Reading side chains at a NatC interface

A tyrosine, the first of an adjacent pair in a target loop, marks this site on N-terminal methionine N(alpha)-acetyltransferase NatC. A 75-residue minibinder sets its strands and a loop against the surface around it. All structures and binding effects described here come from computer prediction, with no laboratory test behind them.

Target: MPILYTDPHSGIYVRPYRDEADLQQIVPLIATDLSEPYSIYTYRYFIYNWPKLCLLAFSDEECVGTIVCKLEPYSQDTIRGYIAMLAVKEGYRRQGIGSRLVQLAVRLMLDDKCDEVTLETEITNKSALALYERLGFCRDKRLLRYYLNGVDAFRLKLWLTPKKWVAS

Starting binder: NNEEDEEYEEEIEELKEEIKEYGLVVRVTEVIEDGETKYDVDFSFKGEPVTLSSKLVDSLEEAVELLEKVLKELQ

Co-folded model of the target and the binder:
């Protein structure tokens, strides 16, 4: 369980998912931000298949943030990462923890030959849009009435393939 | 045309019900891309807004083809 990052000022550190005890901290943290809880099978789908892309941020022994991702072939030539869940505990927001979790997850995906990373968010979620856009994500597509409350989603995308750096 | 779209939409609903018996809820969502209509086909447990898998297709016919392939793999 190697620690991937430690903030020198706060001591908050980030490590990958280790075992079911971590799941007990992840589920309530994510559920706080939801109107309806996810199925435990949804958590297990991501965590069982991509445990190294499930990262937890800790303040001492308390999990104060988490990111849950997957990485899989999307097409013959494209490997796509997906950010399924990102949460930071209320009292720990605005300290860069969310951005750090995304950056570390993306670095791990890049090391595994990831070409692009996507996620969906409500078009009204200005704080999420600001976080991801500051990290280089762009608004790739708009999905009409994607959420049950009738709100559209933006699909955000970050291109990682070196060919994009040459300019098309 | 409306008749072809209605036929594909009916077939999609039938395929959704068959796939649902394997525990997956399918959503087909209209997507705006450069003034063109495309379709996001995504899969979740219980219809949750966390996508297990998704693919963007150019038409309802392509959505049918994708769902037929998925169903065959589940069987």
């Amino acid at each position: 369980m190697p620690i991937l990052y430690t903030d020198p000022h706060s001591g908050i550190y980030v490590r990958p998912y280790r075992d079911e005890a971590d799941l007990q901290q992840i589920v309530p943290l994510i559920a706080t931000d939801l109107s309806e809880p996810y199925s435990i099978y949804t958590y297990r789908y991501f965590i069982y298949n991509w445990p190294k892309l499930c990262l937890l941020a800790f303040s001492d022994e308390e999990c104060v943030g988490t990111i849950v991702c997957k990485l899989e072939p999307y097409s013959q030539d494209t490997i796509r990462g997906y950010i399924a869940m990102l949460a930071v505990k209320e009292g720990y927001r605005r300290q860069g923890i969310g951005s750090r979790l995304v950056q570390l997850a993306v670095r791990l995906m890049l090391d595994d030959k990831c070409d692009e990373v996507t996620l969906e968010t409500e078009i009204t979620n200005k704080s999420a849009l600001a976080l991801y856009e500051r990290l280089g994500f762009c608004r790739d597509k708009r999905l009409l009435r994607y959420y049950l409350n009738g709100v559209d989603a933006f699909r955000l995308k970050l291109w990682l393939t070196p060919k994009k750096w040459v300019a098309s | 045309n409306n008749e072809e779209d209605e036929e594909y939409e009916e077939e999609i609903e039938e395929l959704k019900e068959e796939i649902k018996e394997y525990g997956l809820v399918v959503r087909v969502t209209e997507v705006i891309e450069d003034g063109e209509t495309k379709y996001d086909v995504d899969f979740s447990f219980k219809g949750e807004p966390v996508t297990l898998s998704s693919k963007l297709v150019d038409s309802l016919e392509e959505a049918v083809e994708l769902l037929e392939k998925v169903l065959k793999e589940l069987q």

That tyrosine is the target's Y146. Every swap is made in the binder, and each variant is built on and compared with the best design so far.

1. Does D40W give the binder better predicted affinity? Result: No, poorer affinity. In the binder's second strand, D40 rests against target L143 and forms a salt bridge with target R155. Tryptophan removes the charge and adds bulk, either of which could explain why the variant cannot be placed reliably.

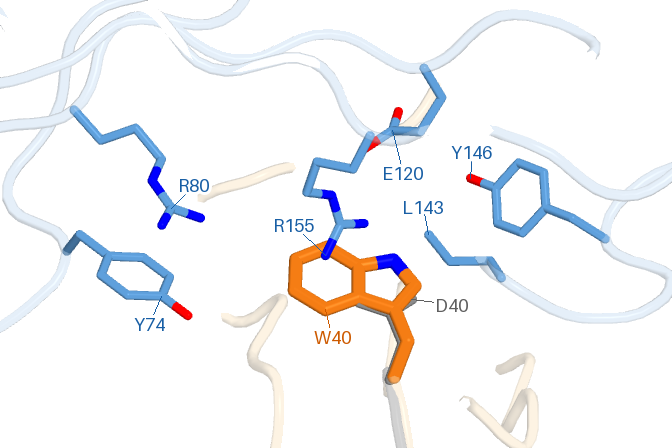
D40W is overlaid on the earlier pose near target L143 and R155, with the old side chain gray, the new one orange and target residues blue. Throughout, dashed lines are the polar contacts of just the one model drawn; the description keeps to bonds found in a majority of the models.

2. What is the predicted effect of L52K on binding? Result: Negative. L52, in the binder's third strand, lies against target Y45 and F46 while its backbone hydrogen-bonds to target Y45 and K70. The variant's position is uncertain; this aromatic patch probably suits a charged side chain poorly.

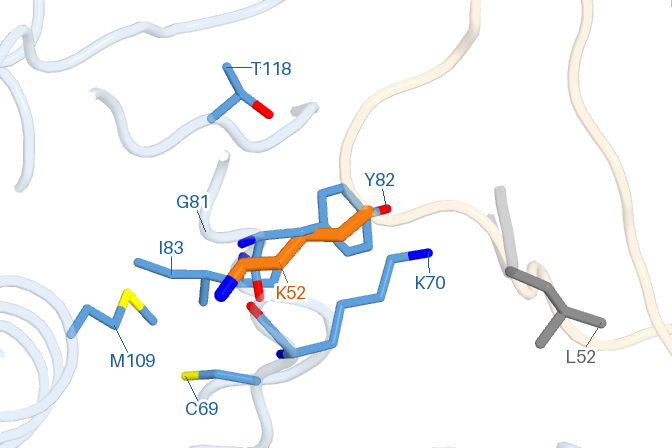
L52K is overlaid on the earlier pose near target K70, Y82 and I83.

3. Would L52I+S54G+K55S make the binder better? Result: Probably not; it looks worse in the model. No dependable arrangement emerges for these third-strand swaps. S54 and K55 only graze target Y74, with S54 also near target R155. Isoleucine's branching or glycine's flexibility might disturb the strand, but their effects cannot be separated.

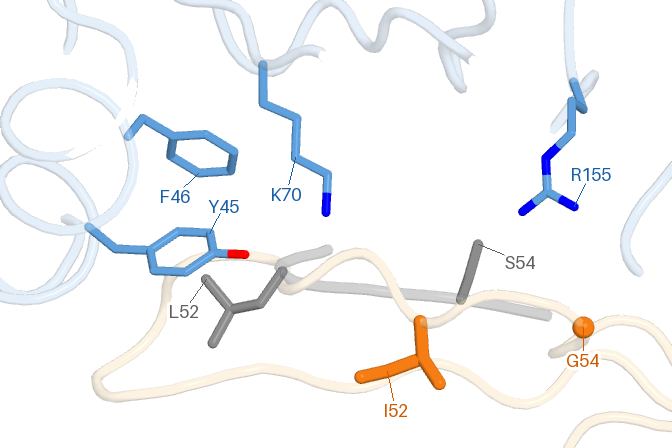
L52I and S54G are overlaid on the earlier pose near target Y45, F46, K70 and R155.

4. Keep, cut or indifferent on E30R+L56G? Result: Cut; predicted binding worsens. First-strand E30 only brushes target R142, while third-strand L56 leans on target K141. The variant reverses a charge and removes a hydrophobic side chain, and its placement is too uncertain to show which matters.

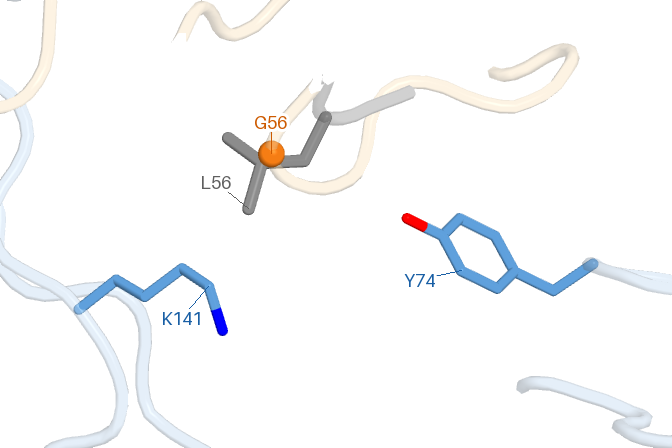
L56G is overlaid on the earlier pose near target Y74 and K141.

5. Does V31L+L52K+S54N improve predicted affinity? Result: No, affinity is poorer. First-strand V31 meets target K141, and S54 makes only glancing contacts. The model finds no convincing fit. L52K is unfavorable alone and may be enough to explain this; its companions do not rescue it.

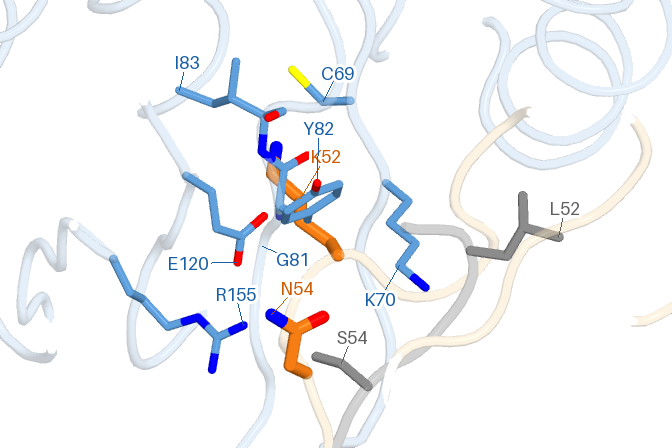
L52K and S54N are overlaid on the earlier pose near target K70, Y82, E120 and R155.

6. How does E30F+T51K+K55L affect modelled binding? Result: Negatively. E30 and K55 are peripheral, but binder loop residue T51 hydrogen-bonds to target Y146 and holds target Y82 through close contact and a backbone hydrogen bond. Replacing its small hydroxyl-bearing side chain with lysine is a plausible cause, though the swap is not isolated and the variant's placement is unresolved.

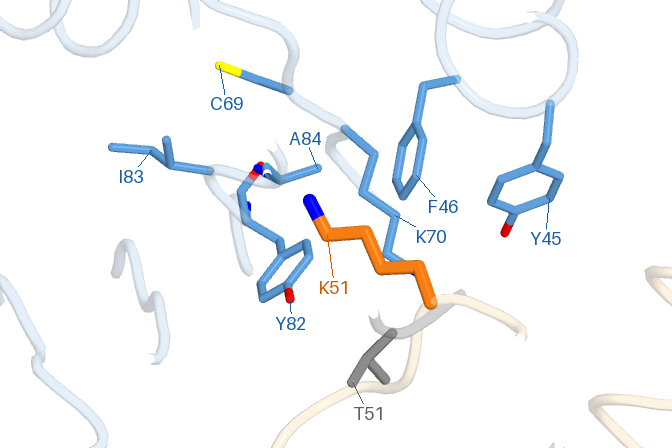
T51K is overlaid on the earlier pose near target Y45, F46, Y82 and A84.

7. Would V50H+L56K make a better binder? Result: Probably not; predicted binding looks unchanged. In the binder's loop, V50 nestles among target Y38, F46 and A84. Histidine keeps these neighbors, reaches target T42 and M85, and hydrogen-bonds to Y38 and the A84 backbone. Binder K56 trades target K141 for Y74 and S75, pairing backbones with Y74.

Binder P49 and K55 gain hydrogen bonds too, but R27 loses its bond to target Y146 and V31 leaves target K141. Gains and losses may cancel, and the variant is not carried forward.

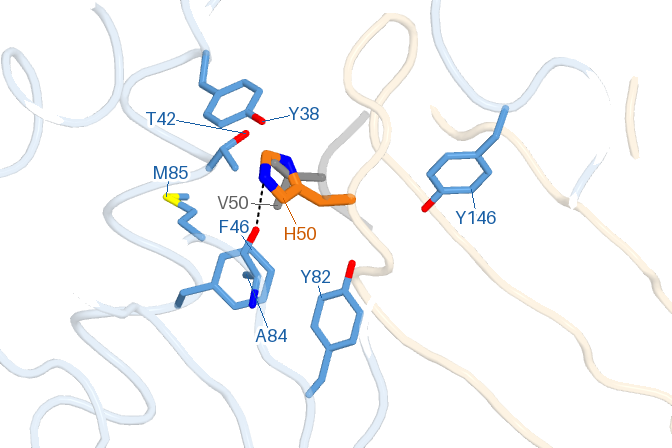
V50H is shown among target Y38, T42, F46, A84 and M85.

8. What is the call on R27Q+D40Q? Result: Cut; computed binding worsens. First-strand R27 lies along target Y146 and hydrogen-bonds to its backbone, while D40 pairs with target R155. Glutamine can hydrogen-bond but has neither arginine's reach nor aspartate's charge. With no trustworthy complex, either loss could be responsible.

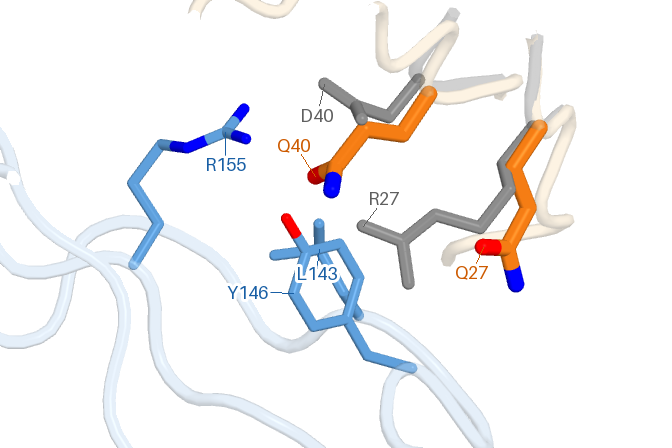
R27Q and D40Q are overlaid on the earlier pose near target L143, Y146 and R155.

9. Does L52F give better predicted affinity? Result: Yes, better affinity, and the swap is carried forward. Phenylalanine retains leucine's contacts with target Y45 and F46 and its backbone bonds to target Y45 and K70. Further along the strand, binder S54 settles against target Y74, and L56 meets target Y74 and S75, pairing backbones with Y74. Binder V31 and F45 lose contact with target K141 and T42, respectively. The gain may come from better seating of the whole strand.

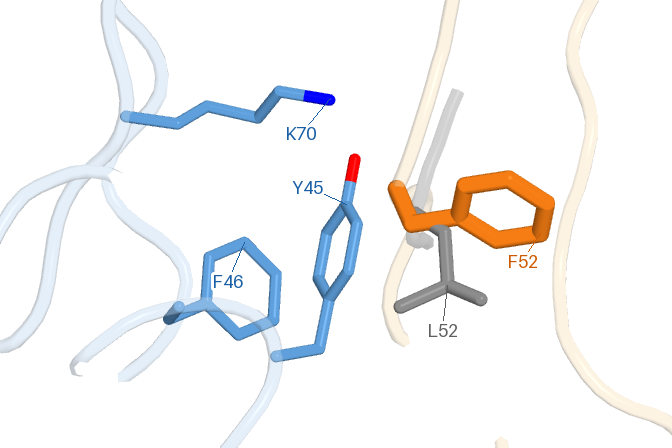
L52F is shown beside target Y45, F46 and K70.

10. What is the predicted effect of D34M on binding? Result: Strongly negative. D34 sits in a binder loop with no lasting contact to the target, yet the variant has no reliable placement. The contacts do not explain this loss.

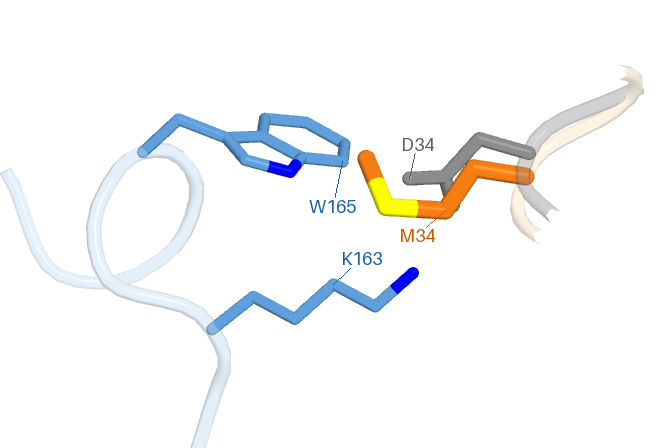
D34M is overlaid on the earlier pose with target K163 and W165.

11. Would L24Y+P49A make the binder better? Result: Probably, yes; predicted binding improves, and both swaps stay. First-strand position 24 makes no persistent target contact before or after. In the binder's loop, alanine stays against target Y146 and Y147 as proline did, but its backbone now hydrogen-bonds to target Y38 instead of Y146. Removing proline frees a backbone NH and may let the loop adjust, although neither swap is tested alone.

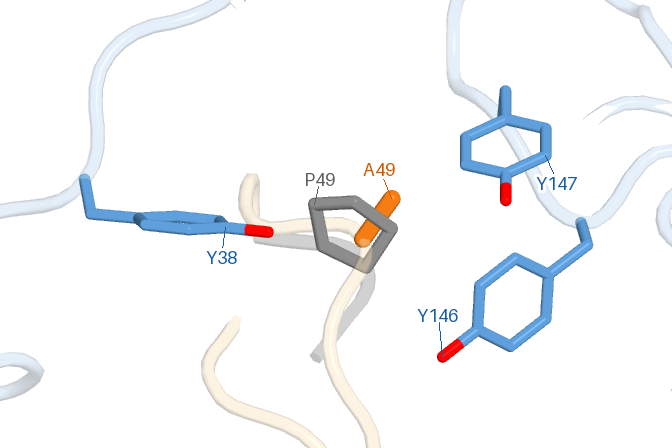
P49A is shown with target Y38, Y146 and Y147.

12. Keep, cut or indifferent on L56A? Result: Cut; predicted binding worsens sharply. L56 now rests on target Y74 and S75 and pairs backbones with Y74. Alanine could in principle keep that bond, yet the complex becomes uncertain. A long side chain seems to matter, consistent with the earlier loss in the glycine variant and the level outcome in the lysine variant.

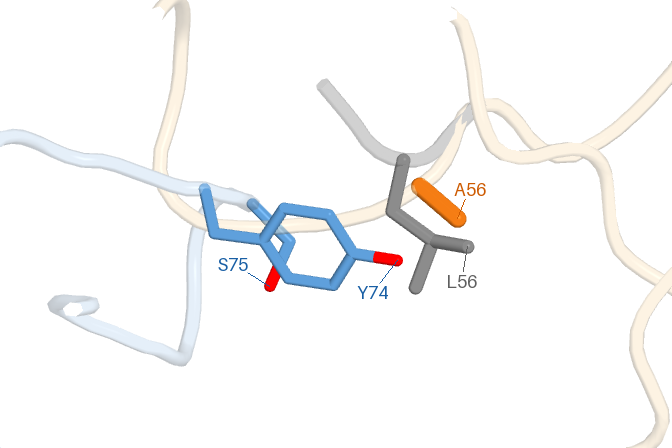
L56A is overlaid on the earlier pose beside target Y74 and S75.

13. Does F45Q raise predicted affinity? Result: No, affinity is about equal, so F45 stays. This second-strand ring touches target T42 in the current design, whereas glutamine only skims target S39 and T42. Binder E48 moves against T42 and gives up a hydrogen bond to S39. The ring appears dispensable.

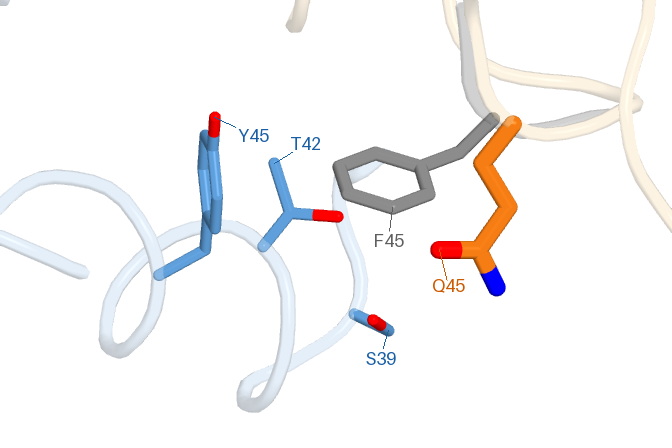
F45Q is shown near target S39, T42 and Y45.

14. What does R27M+K55R do to modelled binding? Result: The effect is strongly negative. Binder R27 now hydrogen-bonds to the backbone of target L144 and lies against target Y146; binder K55 bonds to the backbone of target P73. The variant's position cannot be pinned down. Methionine lacks arginine's hydrogen-bond donors, making it a likely culprit, but K55R may contribute.

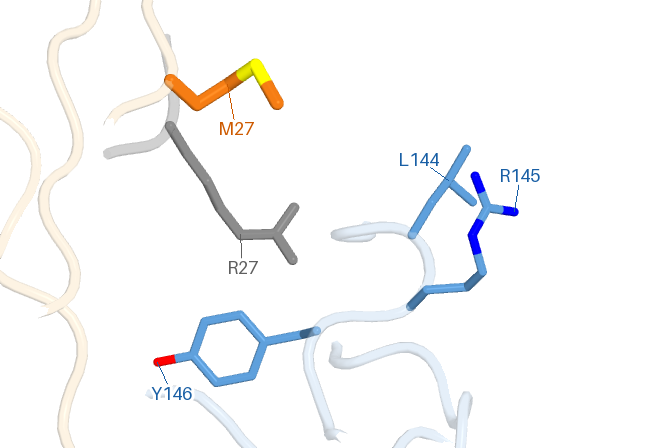
R27M is overlaid on the earlier pose near target L144, R145 and Y146.

15. Would D42E make the binder better? Result: Probably not; it looks far worse in the model. Second-strand D42 forms a salt bridge with target R155. Glutamate keeps that bridge, but its extra carbon brings the negative charge close to target E120. Repulsion between the acids probably accounts for the loss.

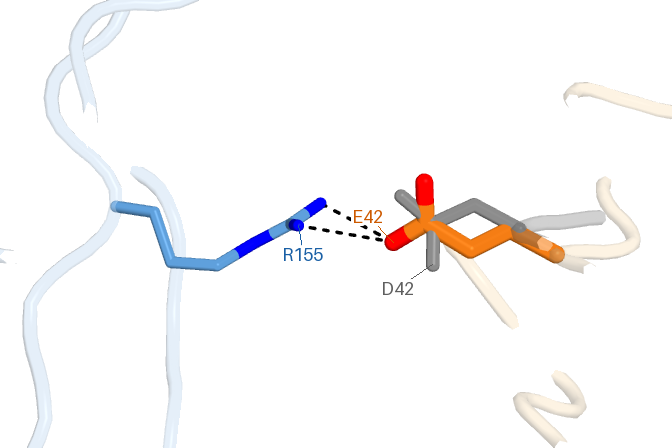
D42E is shown beside target R155.

16. What is the call on E30R+F45P+F52L? Result: Keep; predicted binding improves. Binder position 30 goes from grazing target K141 to no stable contact, and P45 only brushes target T42. F52 by now rests on target Y45 alone; leucine also reaches target F46 and keeps the backbone bonds to Y45 and K70. Binder T29 gains contact with target K141 and S54 bonds to target R80, while E48 loses its bond to target S39. No single swap can be credited, but leucine clearly remains an option at 52.

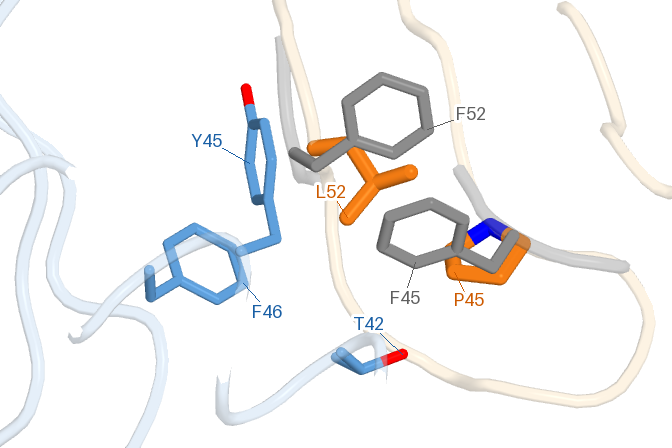
F52L and F45P are shown near target T42, Y45 and F46.

This last variant is the best overall. It differs from the start by L24Y+E30R+F45P+P49A, has a confidently modelled interface and is predicted to bind far better.

Final binder: NNEEDEEYEEEIEELKEEIKEYGYVVRVTRVIEDGETKYDVDFSPKGEAVTLSSKLVDSLEEAVELLEKVLKELQ

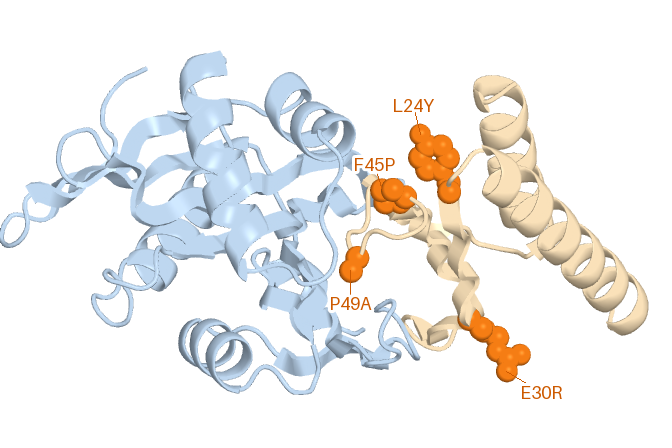
The final complex shows the target in pale blue, the binder in pale orange and side chains changed from the start as orange spheres.

The predictions favor an interface carried by binder positions 48 to 56. Leucine or phenylalanine suits 52, against target Y45 and F46, and a long side chain such as leucine suits 56, against target Y74 and S75. The best design puts alanine at 49 beside target Y146 and Y147, valine at 50 among the target's aromatic rings, and threonine at 51, bonding to target E120 and Y146. Histidine at 50 is tolerated alongside L56K, and binder position 45 needs no ring.

Around this core, the predictions favor short acids at binder positions 40 and 42, facing target R155, and arginine at 27, reaching the backbone of target L144 and R145. The evidence for R27 and T51 comes only from combined swaps. The model disfavors lysine at 52, tiny side chains at 56, tryptophan at 40, a longer acid at 42 near target E120 and, for reasons the contacts leave open, methionine at 34.